# Fitting a nanobody to a bacterial transglutaminase-like protein

The starting design is a 115-residue nanobody that meets its target, a bacterial transglutaminase-like superfamily protein, with all three CDR loops and some framework.

Target: MKLESENIEAYLAADKIVNWKEPSIYNTARELTAGIPDEIGRARRLYEWVRDEIPHSHDIGTNVLTCIAGDVLKRRTGICFSKSHLLAALLRAIKIPAGFCYQIVPFPLADNQLILHGLNGIYLSSIQKWIRVDARGNTHGIDARFSLDREQLAFPINKAAGQILYDTIYAAPLKRVAERLLKYKTRTELWTDLPKPF

Starting design: QVQLQESGGGLVQPGGSLRLSCAASGSISSLSSLGWYRQPPGKQREWVATIFRNGKTHYADSVKGRFAISRDNAKNTVYLQMNDLKPEDTAVYYCNARGFYSESWGQGTQVTVSS

Numbering is sequential along each chain, with no antibody scheme. CDR1 lies against target D59 and H140, while CDR2 covers target E53, P55, D59, I60 and T139. Framework Y37 and W47 meet target I60, and CDR3 reaches target H58, G61, P108 and H140.

All structures and outcomes here are computed predictions, not measurements. Substitutions are always in the binder, and each design is compared with the best so far, the working design.

## 1. F100W

Problem: In CDR3, F100 rests on target P108 and H140, and its backbone hydrogen-bonds to the latter. Is the F100W variant predicted to bind more strongly or more weakly?

Solution: More strongly, and it becomes the working design. W100 loses the hydrogen bond but keeps both packing partners and adds target I142 and F155. The larger ring probably buries more nonpolar surface.

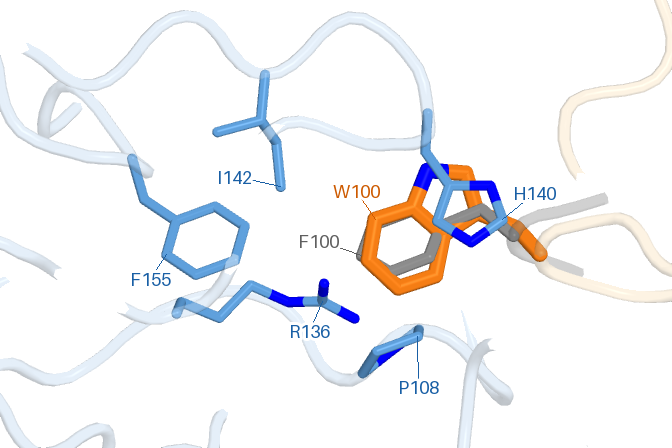
F100W, with the old side chain gray, the new one orange, and target P108, R136, H140, I142 and F155 blue. Here and below, any dashes link polar atoms that lie close in one sampled model; the description keeps to bonds found in a majority of the models.

## 2. Y101I

Problem: CDR3's Y101 touches target P108 and L109 and hydrogen-bonds to the P108 backbone. Which way does Y101I shift predicted affinity?

Solution: Neither way appreciably, so the working design stays. Isoleucine keeps the packing without the hydrogen bond, suggesting that nonpolar contact matters more here.

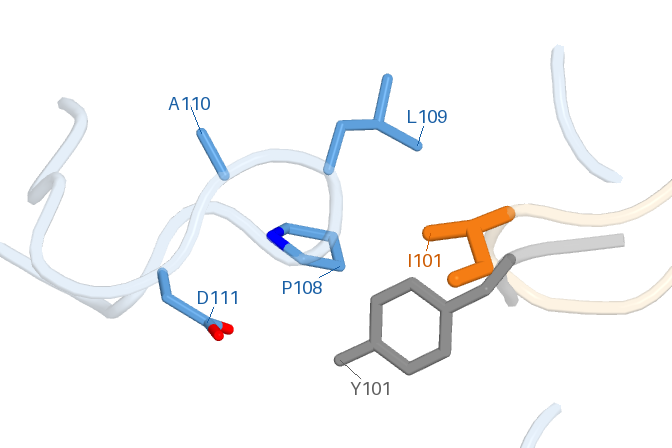
Y101I beside target P108, L109, A110 and D111.

## 3. H58R

Problem: The binder's H58, in CDR2, lies against target E53 and P55. Would H58R tighten or loosen the modelled grip?

Solution: Loosen it greatly, so histidine stays. The nanobody can no longer be placed reliably. Although arginine could pair with E53, a flexible chain may replace a compact ring poorly.

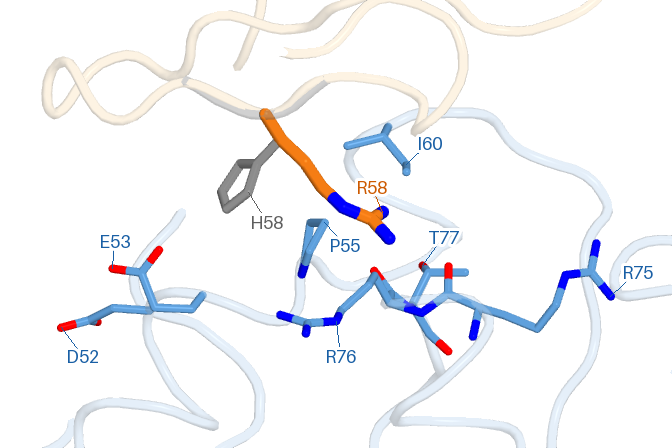
H58R laid onto the earlier design's pose, near target E53, P55 and R76.

## 4. W100P

Problem: Binder W100 covers target P108, H140, I142 and F155. Is predicted binding lower or higher after W100P?

Solution: Far lower, and tryptophan is kept. No convincing bound arrangement emerges. Proline removes the broad aromatic surface and may also distort CDR3.

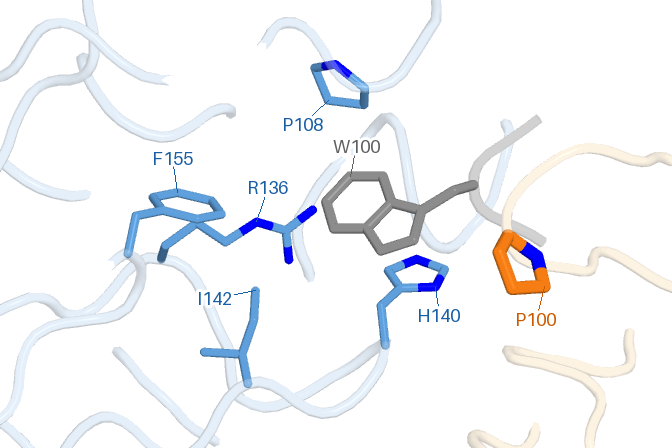
W100P laid onto the earlier design's pose, among target P108, H140, I142 and F155.

## 5. G99K

Problem: G99 in CDR3 only grazes target H58 and H140. How does G99K affect the computed favourability of binding?

Solution: It goes down, and the design is set aside. Lysine finds no stable partner, although binder F52 gains contact with target I60, and binder Y101 with target H58. These contacts do not explain the decline.

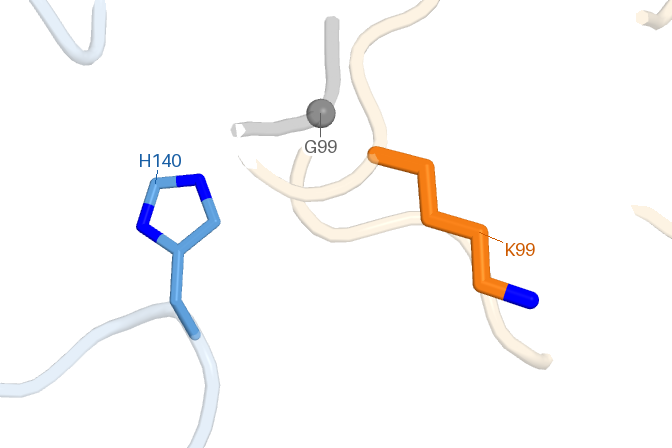
G99K beside target H140.

## 6. F52Y

Problem: CDR2's F52 sits against target D59 and T139. Does F52Y strengthen or weaken the predicted complex?

Solution: It weakens it, so F52 remains. Tyrosine touches the same residues, and binder H58 gains a hydrogen bond to the target's D52 backbone. The contacts show no cause, though partly burying the added hydroxyl could be costly.

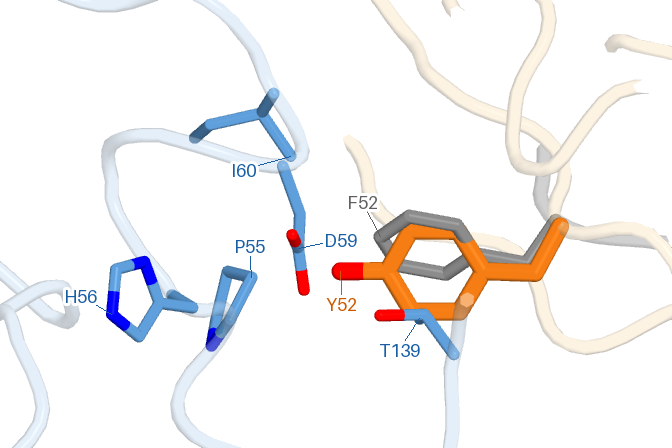
F52Y near target P55, D59, I60 and T139.

## 7. F52R+K56N

Problem: Binder F52 meets target D59 and T139, while K56, also in CDR2, forms a salt bridge with target E53. Should we expect a stronger or weaker binder from F52R+K56N?

Solution: A far weaker one is predicted, and neither substitution is kept. The binding position becomes uncertain. Losing the ring, the salt bridge or both could be responsible.

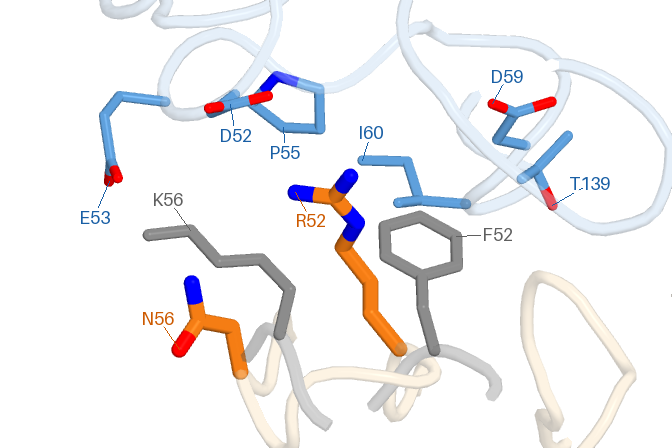
F52R+K56N with target E53, D59, I60 and T139.

## 8. F52Q+H58F

Problem: In CDR2, F52 contacts target D59 and T139, and H58 contacts target E53 and P55. In which direction does F52Q+H58F move predicted affinity?

Solution: Sharply downward, leaving the working design unchanged. Q52 only brushes the target, while F58 rests on target P55 and I60. Hydrogen bonding to the I60 backbone passes from binder Y37 to W47 and T50, and binder Y101 loses target L109. Lost packing at position 52 is a plausible cause, but neither substitution is isolated.

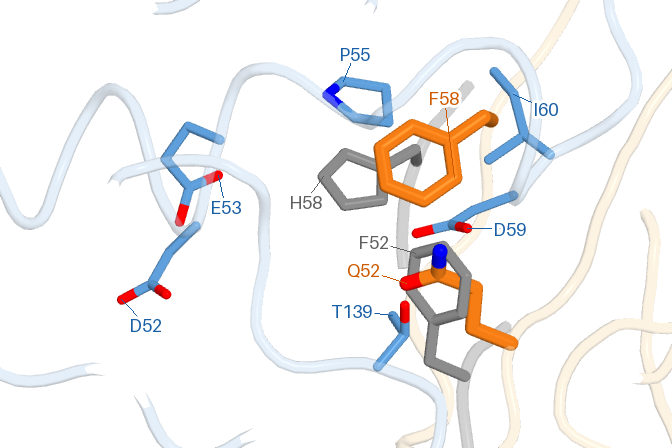
F52Q+H58F with target E53, P55, D59, I60 and T139.

## 9. S32D

Problem: S32 in CDR1 touches and hydrogen-bonds to target H140. Would S32D tighten or loosen the predicted hold?

Solution: Tighten it, and S32D joins F100W in the working design. Aspartate keeps those contacts and adds a hydrogen bond to the H140 backbone. Its carboxylate, a good acceptor, may anchor this target loop more firmly.

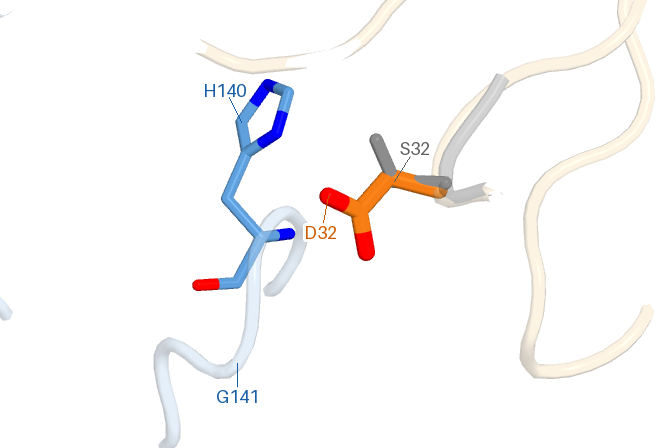
S32D beside target H140 and G141.

## 10. R98N

Problem: CDR3's R98 hydrogen-bonds to the backbone of target H58, touches target G61 and lies near the like-charged target R187. Is modelled binding lower or higher after R98N?

Solution: Much lower, so arginine stays. No dependable placement is found. Asparagine is probably too short to reach that backbone, a loss that would outweigh any relief of repulsion.

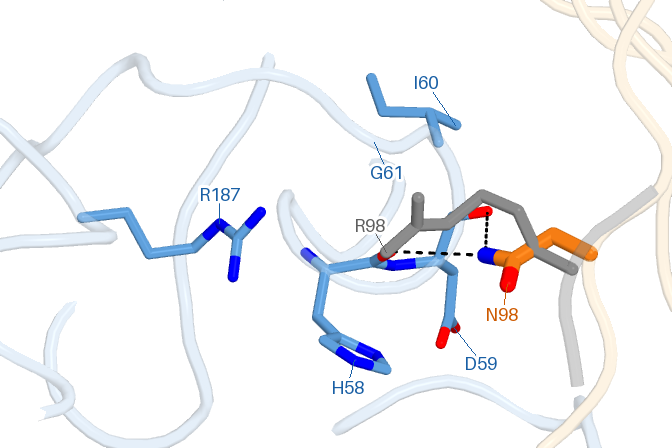
R98N near target H58, G61 and R187.

## 11. W100T

Problem: Binder W100 spans target loop residues P108, H140, I142 and F155. What does W100T do to the computed favourability of binding?

Solution: It falls steeply, and W100 is retained. The complex has no well-defined arrangement. Threonine lacks proline's backbone restriction yet also fares badly, pointing to the missing aromatic surface in both cases.

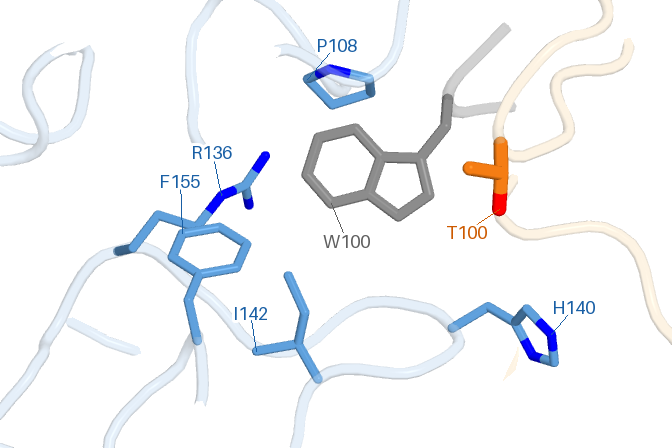
W100T among target P108, H140, I142 and F155.

## 12. H58F+G99K

Problem: Binder H58 lies on target E53 and P55, while binder G99 skims target H58 and H140. Does H58F+G99K strengthen or weaken the modelled complex?

Solution: It strengthens it, and both substitutions enter the working design. F58 keeps histidine's partners, and K99 leans on target H140. Binder W100 gains target R136 and binder Y101 gains target H58, while binder F52 loses target T139.

Phenylalanine may suit the nonpolar P55 ring while CDR3 settles closer. Yet G99K alone is unfavourable before S32D is present, and H58F is never tested alone, so neither can take sole credit.

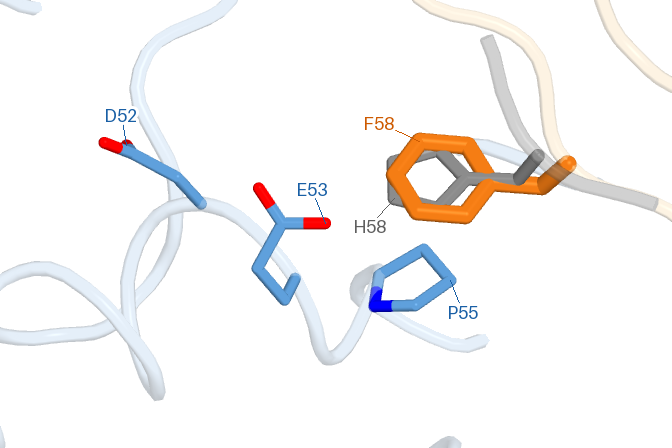
H58F beside target D52, E53 and P55.

## 13. F58L

Problem: Binder F58 now rests against target E53 and P55. Is the F58L variant a stronger or weaker binder in the prediction?

Solution: A far weaker one, so F58 stays. The nanobody's position is unresolved. Leucine is also hydrophobic, which suggests that the flat ring shared by histidine and phenylalanine matters.

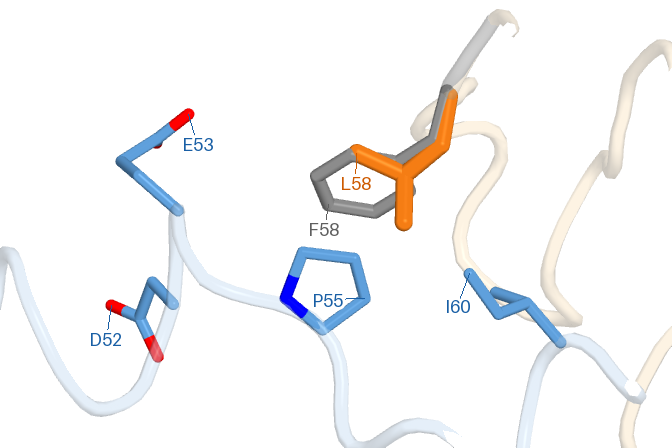
F58L laid onto the earlier design's pose, near target E53, P55 and I60.

## 14. R98V+Y101L

Problem: Binder R98 bonds to the target's H58 backbone, and binder Y101 touches target H58, P108, L109 and W191. Which way does R98V+Y101L shift expected affinity?

Solution: Steeply downward, and the pair is dropped. No reliable complex emerges. The earlier tolerance of Y101I makes arginine's loss the likelier cause, though Y101 now has more partners to lose.

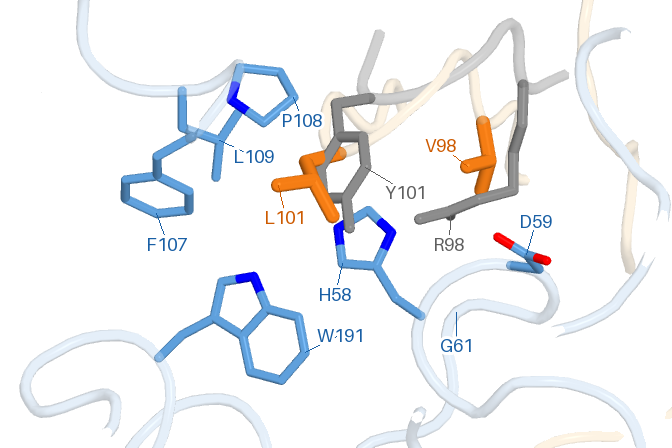
R98V+Y101L with target H58, G61, P108, L109 and W191.

## 15. R98G

Problem: Binder R98 reaches from CDR3 to hydrogen-bond with the backbone of target H58. Would R98G tighten or loosen the computed grip?

Solution: Loosen it severely, so the working design stands. The bound position is again uncertain. Glycine has no side chain to span the gap and may make the loop more mobile.

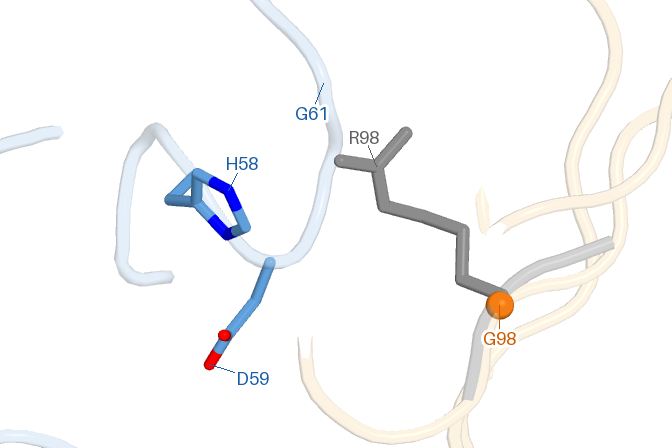
R98G near target H58, D59 and G61.

## What this target wants

The best design is S32D+H58F+G99K+F100W. It is predicted to bind far better than the start, and its interface is modelled with confidence.

Final design: QVQLQESGGGLVQPGGSLRLSCAASGSISSLDSLGWYRQPPGKQREWVATIFRNGKTFYADSVKGRFAISRDNAKNTVYLQMNDLKPEDTAVYYCNARKWYSESWGQGTQVTVSS

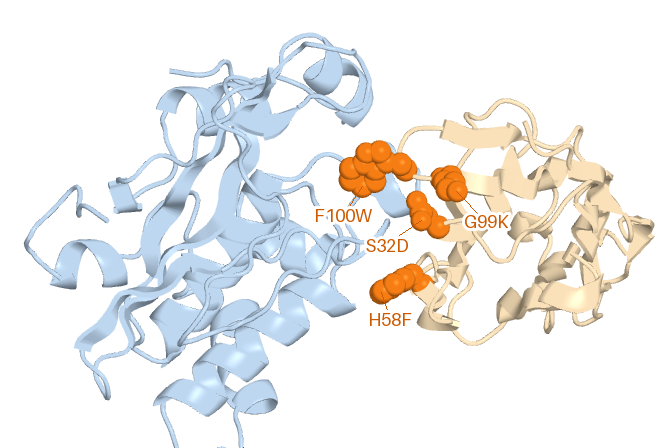
The final complex, with the target pale blue, the binder pale orange and side chains that differ from the start as orange spheres.

The predictions favor a large aromatic at binder position 100, with tryptophan covering target P108, R136, H140, I142 and F155. They also favor aspartate at binder 32, hydrogen-bonding to target H140, and arginine at binder 98, reaching the target's H58 backbone.

In CDR2, they favor phenylalanine at 52 and a flat ring at 58, with F58 best supported alongside CDR3's K99. Binder 101 accepts tyrosine or isoleucine, at least in an earlier design. The salt bridge from binder K56 to target E53 and the framework contacts around target I60 persist, though neither is tested separately.

The changes to avoid, by these predictions, are shortening binder R98, shrinking W100, putting arginine or leucine at binder 58, and making F52 more polar.